The target is a plasmid stabilization system protein from Pasteurellaceae, or possibly one domain of it. Its binding site is a mostly helical surface where lysines and an aspartate lie among hydrophobic side chains.

Target sequence: MANLILTTQAENDIDEIIDNVVEFTGYEQSGIKLHTDIFKKLKLLEFMPTIGITRNDGTRETFVRNYRIVYEIIEEDIFIITIIHTRRLYPRPS

The binder is a nanobody, which starts as: EVQLVESGGGLVKPGGSLRLSCAASGFTIGDLIMAWFRQAPGKEREFVSAIDDDGNTYYVDSVKGRFTISRDNAKNSLYLQMNSLRAEDTAVYYCAAIIVVPGSYKSYKYWGQGTLVTVSS

Co-folded model of the target and the binder:
């Protein structure tokens, strides 16, 4: 039985991403659509945790639009570690 | 009434082919994640294949290259073309519709009643 768990970092990342898109476009509908796209991808991960590729650090990654979803599988649970624009470095530099 | 009705199952010899259909009524499937799951005797239901609302397709490794998922929005139907069938493909196959609620963490999953595929000599 697999559960998908959003970490606090990932929840904050989603909020930031949505806020930035709404600010950039001026339309709340852009944020609603992006939120829906992100959560559709998360639902697919629940079905098939291996759709992402393994990173060098043992975490996995998959993509929705221009955002990287970094996650790990622990005892069949899926932990979403962070969601970050693909043009940003990960692991995050200081 | 919201319904998913699978058809196309049957008895087939190893190496054979079957095409499963899933007709949806009471809702449209074109903007949903649609999936096939299967349940072999004595096992839990397992993911087989999915197609997302952008048309991207996903397959469990054991069926890649043999099974093809597709959707016909005009007929409001989902299909699974199964080629090069093996005994281990024997299962009840279920169609599923996944609805992600816009602006929400909620999702809903609707299941068909299943269609039996038996692969045997």
């Amino acid at each position: 039985m697999a559960n998908l768990i959003l970490t606090t970092q990932a929840e904050n990342d989603i909020d930031e991403i949505i806020d930035n898109v709404v600010e950039f476009t001026g339309y709340e509908q852009s944020g609603i659509k992006l939120h829906t796209d992100i959560f559709k991808k998360l639902k697919l991960l629940e079905f098939m945790p291996t759709i992402g590729i393994t990173r060098n650090d043992g975490t996995r990654e998959t993509f929705v639009r221009n955002y990287r979803i970094v996650y790990e599988i622990i005892e069949e649970d899926i932990f979403i570690i962070t969601i970050i624009h693909t043009r940003r470095l990960y692991p995050r530099p200081s | 009434e919201v319904q998913l009705v699978e058809s196309g199952g049957g008895l087939v010899k190893p190496g054979g082919s079957l095409r499963l259909s899933c007709a949806a009524s009471g809702f449209t499937i074109g903007d949903l994640i649609m999936a096939w799951f299967r349940q072999a005797p004595g096992k839990e239901r397992e993911f087989v294949s999915a197609i997302d609302d952008d048309g991207n397709t996903y397959y469990v490794d054991s069926v890649k290259g043999r099974f093809t998922i597709s959707r016909d929005n005009a007929k409001n139907s989902l299909y699974l073309q199964m080629n090069s069938l093996r005994a281990e493909d024997t299962a009840v196959y279920y169609c599923a519709a996944i609805i992600v609620v816009p602006g929400s963490y909620k999702s809903y999953k609707y299941w068909g009643q299943g269609t039996l595929v038996t692969v045997s000599s």

Numbering runs sequentially along each chain and follows no antibody scheme. At the start, the binder's I33, Y58, I98, V100 and Y105 cover target F39, K40, K43, L44 and F47, while its framework residues F37 and F47 meet the target loop at F47 and M48. Binder D31, D53 and S107 add polar contacts to the two target lysines. All structures and effects on binding here are a model's predictions, plausible but unmeasured.

## K109W

Does K109W affect how the binder binds the target? It doesn't appear to: predicted binding is about the same, and the starting design remains the incumbent, the best so far.

The CDR3 lysine rests against target F47, and tryptophan reaches K43 as well. Contacts form elsewhere, but others vanish, including the hydrogen bond from binder S107 to target K43. Gains and losses may cancel.

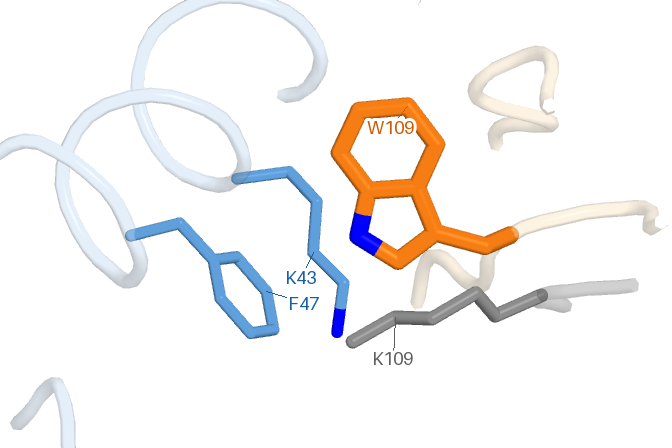
K109W is shown near target K43 and F47, with the old side chain gray, the new one orange and target residues blue. Dashes in these pictures mark polar contacts in a single prediction; the text follows the consensus of the predictions, so the two can differ.

## Y105P

Should you expect Y105P to boost binding? Yes, a boost is predicted, and this mutant becomes the incumbent.

Proline keeps the tyrosine's contact with target F39. Binder G103 gains a backbone hydrogen bond to target T36 and binder Y58 reaches target I51, while binder K109 leaves target F47. Proline restricts the backbone, so it may hold CDR3 in a shape that suits the helix.

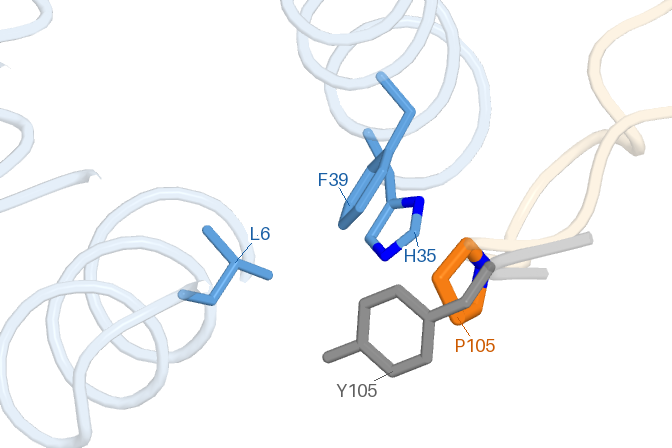
Y105P is shown with target L6, H35 and F39.

## G103H

Could G103H raise the binder's affinity for the target? No, it is predicted to reduce binding sharply.

The CDR3 glycine hydrogen-bonds to target T36 through its backbone, whereas the histidine mutant cannot be placed reliably on the target. The loop may need glycine's small size or its access to unusual backbone angles.

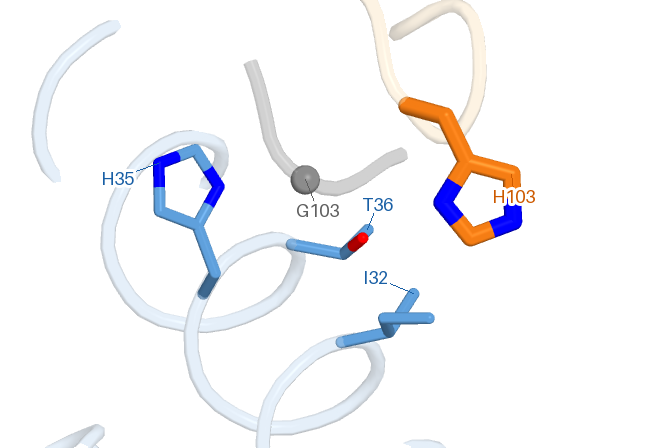
G103H appears beside target I32, H35 and T36.

## D54Y

Does D54Y make a difference to binding? It seems to: predicted binding improves, and the substitution joins Y105P in the incumbent.

The CDR2 aspartate has no lasting contact with the target. Tyrosine lies against target D37 and hydrogen-bonds to it. The benefit may come from this new contact, from removing a negative charge near an acidic residue, or from both.

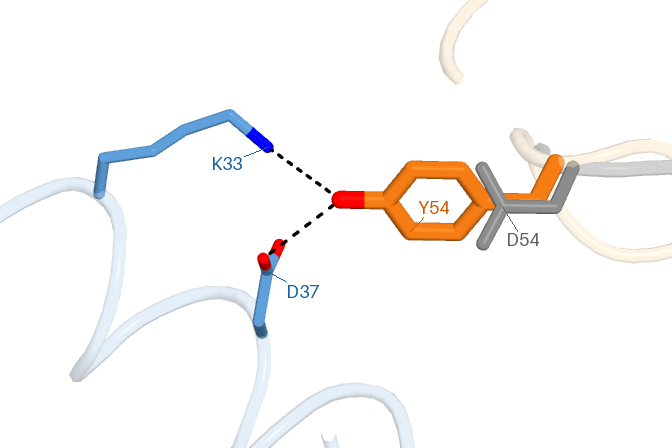
D54Y is drawn with target K33 and D37.

## S104R

Should you expect stronger binding from S104R? No, expect a decline.

This CDR3 serine grazes target H35 and F39, and arginine keeps only the faint contact with H35. The long, charged side chain finds no new partner, though such small contact changes hardly explain the result.

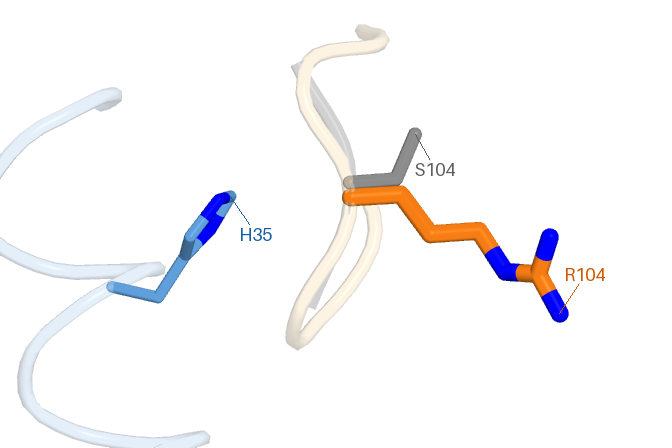
S104R is shown beside target H35.

## S104N

Could S104N tighten the binder's hold? No, modelled binding weakens.

Asparagine likewise brushes target H35 and gives up serine's slight contact with target F39. Since it is neutral, charge cannot be the shared cause. This part of the loop may simply favor a small residue.

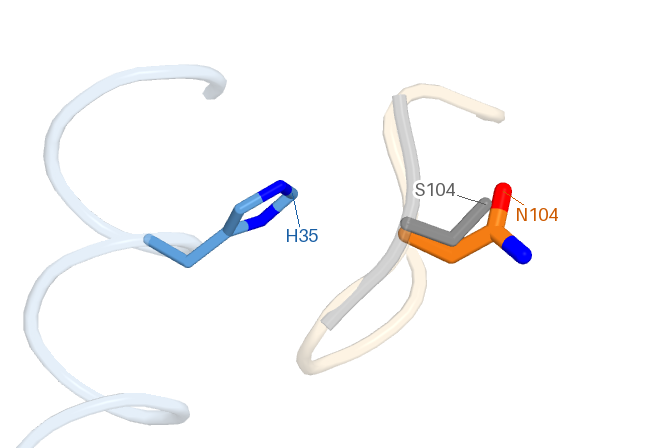
S104N is shown beside target H35.

## P102G

Does P102G change how well the binder binds? It seems to: predicted binding weakens greatly.

The CDR3 proline only skims target I32 and T36, yet with glycine no dependable arrangement of the complex emerges. Exchanging the most constrained residue for the most flexible one probably loosens the loop. A residue can matter even when it touches little.

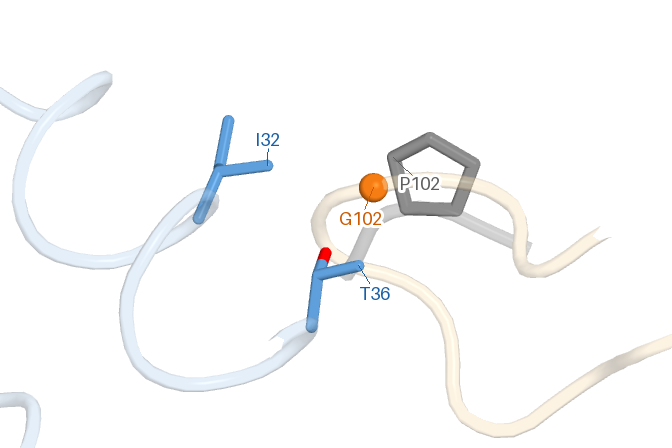
P102G is laid onto the incumbent's pose near target I32 and T36.

## D52L

Should you expect D52L to help binding? No, expect a steep decline.

The CDR2 aspartate lightly touches target L44. Leucine might seem a natural partner for it, but makes no stable target contact. Binder I33 shifts from target L44 to K43, and binder Y54 loses its hydrogen bond to target D37, suggesting that the substitution unsettles its neighbors.

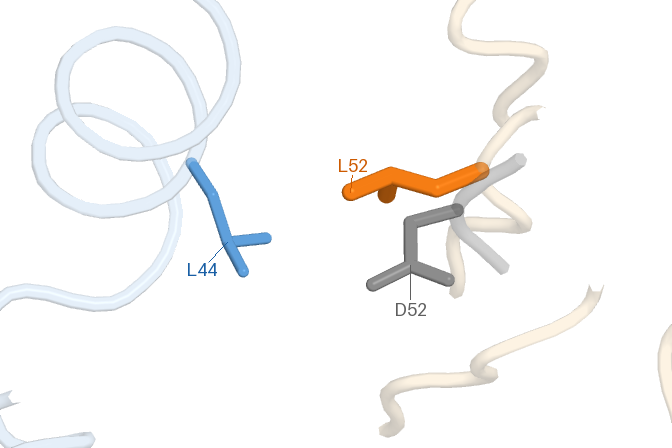
D52L appears with target L44.

## D52P

Could D52P boost affinity? No, it is expected to reduce binding.

Proline touches target L44 as lightly as aspartate does. Binder D53 escapes the like charge of target D37 but stops packing against target K40. Again binder I33 picks up target K43 and the hydrogen bond from binder Y54 disappears, so CDR2 may be losing its preferred shape.

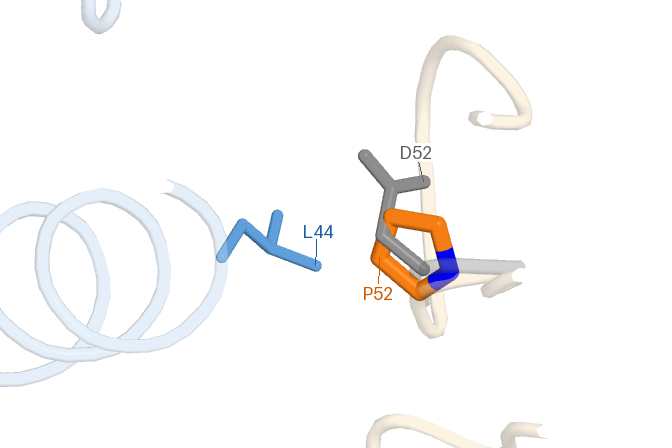
D52P appears with target L44.

## V100Y

Does V100Y affect binding? It seems to: computed binding is much weaker.

This CDR3 valine nestles among target T36, F39 and K40, on adjacent turns of the helix. With tyrosine, the binder's placement becomes uncertain. A hollow that fits valine probably has no room for an aromatic ring.

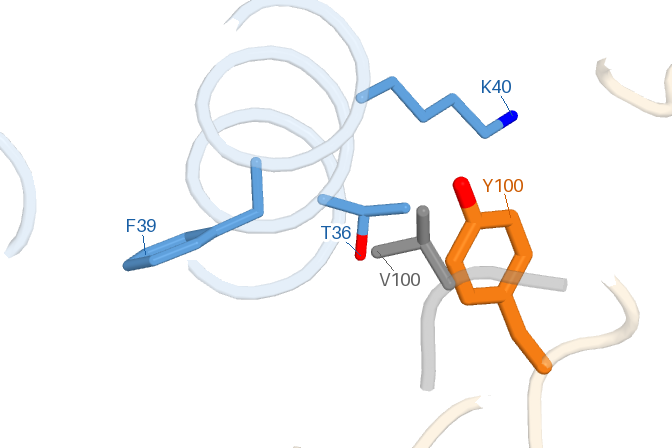
V100Y is laid onto the incumbent's pose beside target T36, F39 and K40.

## S107Y

Should you expect a gain from S107Y? No, a large loss of binding is predicted.

The CDR3 serine hydrogen-bonds to target K43, while tyrosine merely leans against it. Both side chains carry a hydroxyl, but tyrosine holds it much farther from the backbone, presumably out of position for the lysine's amino group.

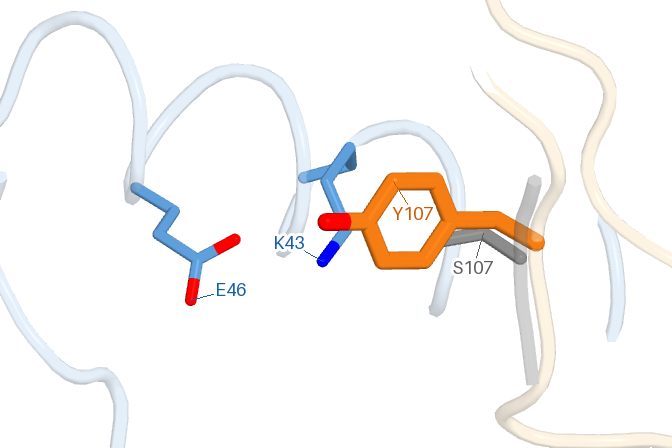
S107Y is drawn with target K43 and E46.

## D31E

Could D31E strengthen binding? No, predicted binding stays about level, and the incumbent keeps its aspartate.

Either residue at this CDR1 position makes a backbone hydrogen bond to target K40. Lengthening the side chain while keeping its charge would be expected to leave such a contact alone.

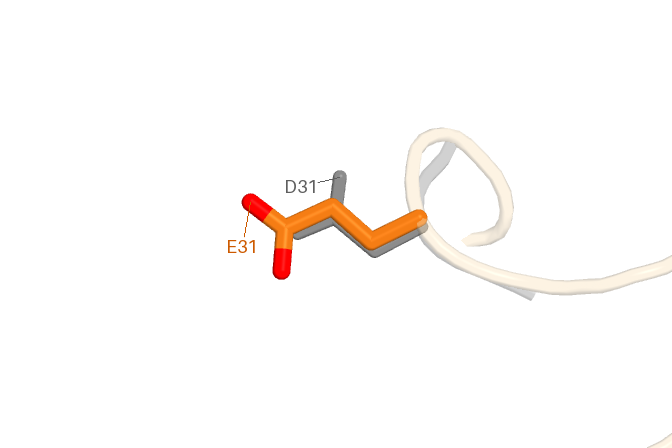
D31E is shown with no target residue close enough to draw.

## G103L

Does G103L alter binding to the target? It seems to: modelled binding weakens.

In this comparison, glycine makes only glancing contact with target I32, H35 and T36. Leucine settles against I32 and forms a backbone hydrogen bond to H35. These added contacts don't explain the decline, which may reflect a cost to the loop of giving up glycine.

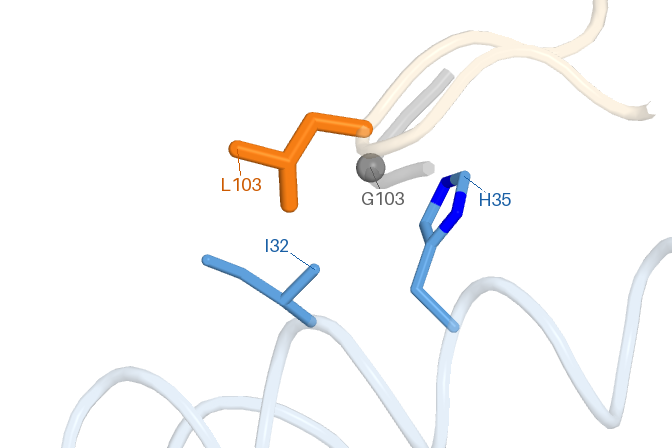
G103L is shown with target I32 and H35.

## D52V

Should you expect D52V to improve binding? No, a decline is predicted.

Valine makes fuller contact with target L44 than aspartate does, but binder I33 trades that leucine for target K43. Binder Y54 also loses its hydrogen bond to target D37, as it does with every replacement tried here. The aspartate's job may be to position the residues around it.

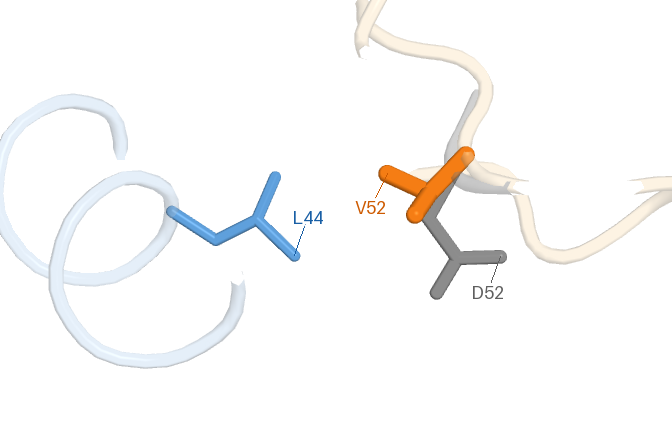
D52V appears with target L44.

## K109S

Could K109S boost the binder's affinity? Yes, it is predicted to, and the incumbent now carries Y105P+D54Y+K109S.

By this stage the CDR3 lysine only brushes target M1, and serine has no consistent target contact, so the contacts don't account for the gain. Shedding a positive charge near a lysine-rich surface might help, but tryptophan also removes that charge and brings no predicted benefit in the starting design.

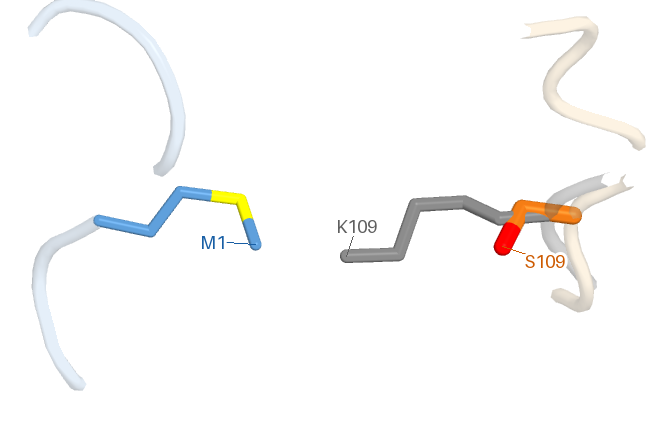
K109S is drawn with target M1.

## Y54K

Does Y54K affect how the binder holds the target? It doesn't appear to: computed binding is about the same, so tyrosine stays.

Lysine replaces the tyrosine's hydrogen bond and packing against target D37 with a salt bridge to the same residue. These seem to be comparable ways of complementing an acidic side chain.

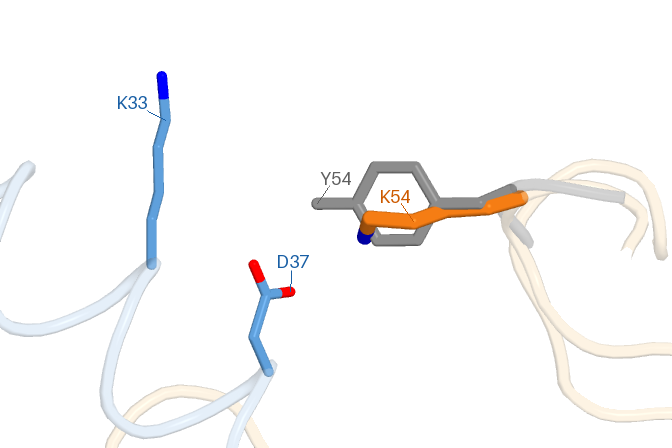
Y54K is drawn with target K33 and D37.

## I33W

Should you expect I33W to boost binding? No, expect a severe drop.

The CDR1 isoleucine fits against target K40 and L44 in the middle of the interface. The tryptophan mutant yields no trustworthy bound structure, probably because its double ring is too bulky to let the surfaces meet.

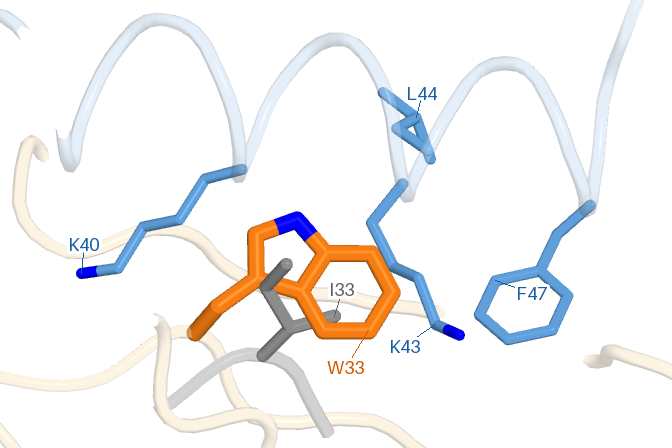
I33W is shown among target K40, K43, L44 and F47.

## G103D

Could G103D increase affinity for the target? No, predicted binding falls.

Aspartate loses glycine's backbone hydrogen bond to target T36 and only grazes target I32 and H35, although binder V100 gains contact with T36. Histidine, leucine and aspartate differ widely in chemistry and all fare worse, which points to a preference for glycine itself.

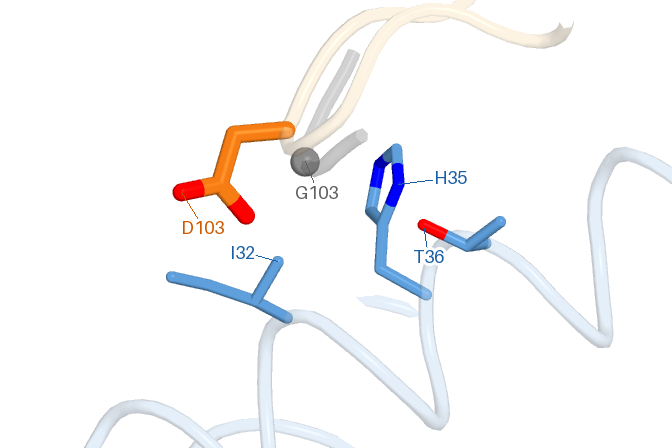
G103D appears beside target I32, H35 and T36.

## The best design and what the target favors

The best design overall is Y105P+D54Y+K109S. It is predicted to bind far better than the start, and its interface is modelled with confidence.

Final sequence: EVQLVESGGGLVKPGGSLRLSCAASGFTIGDLIMAWFRQAPGKEREFVSAIDDYGNTYYVDSVKGRFTISRDNAKNSLYLQMNSLRAEDTAVYYCAAIIVVPGSPKSYSYWGQGTLVTVSS

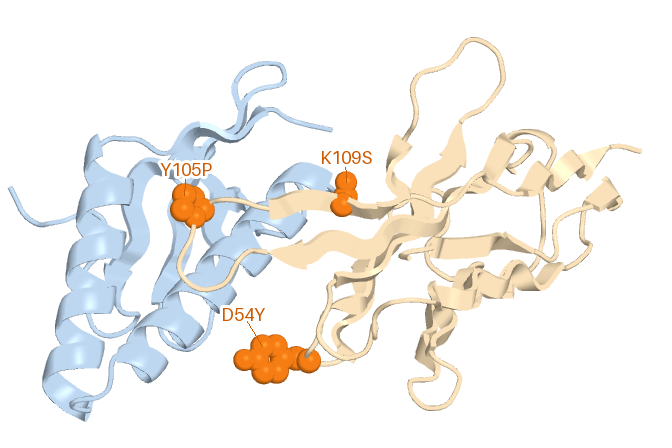
The whole final complex is shown with the target pale blue, the binder pale orange and the side chains of Y105P+D54Y+K109S as orange spheres.

The predictions favor a binder that lays compact hydrophobic side chains along the target helix. Binder I33, I98 and V100 cover the stretch from target F39 to F47, and large aromatics are best avoided at binder positions 33 and 100. Aromatics do have a place toward one end of the site, where binder F37, F47 and Y58 meet target M1, L44, F47, M48 and I51, though no mutant tests those positions.

The target's charged residues call for well-placed polar partners. Target K40 takes a salt bridge from binder D53 and a backbone hydrogen bond from binder position 31, where aspartate and glutamate serve about equally. Target K43 is better matched by serine than by tyrosine at binder position 107, and target D37 by tyrosine or lysine than by aspartate at binder position 54.

The predictions also favor binder residues that seem to shape the loops: aspartate at 52, proline at 102 and 105, glycine at 103 and serine at 104. At 109, serine is preferred to lysine despite having no regular partner. Avoid loosening CDR3 at 102, enlarging 103 or 104, or putting a nonpolar residue at 52, since even the substitutions there that add direct contact lower predicted binding.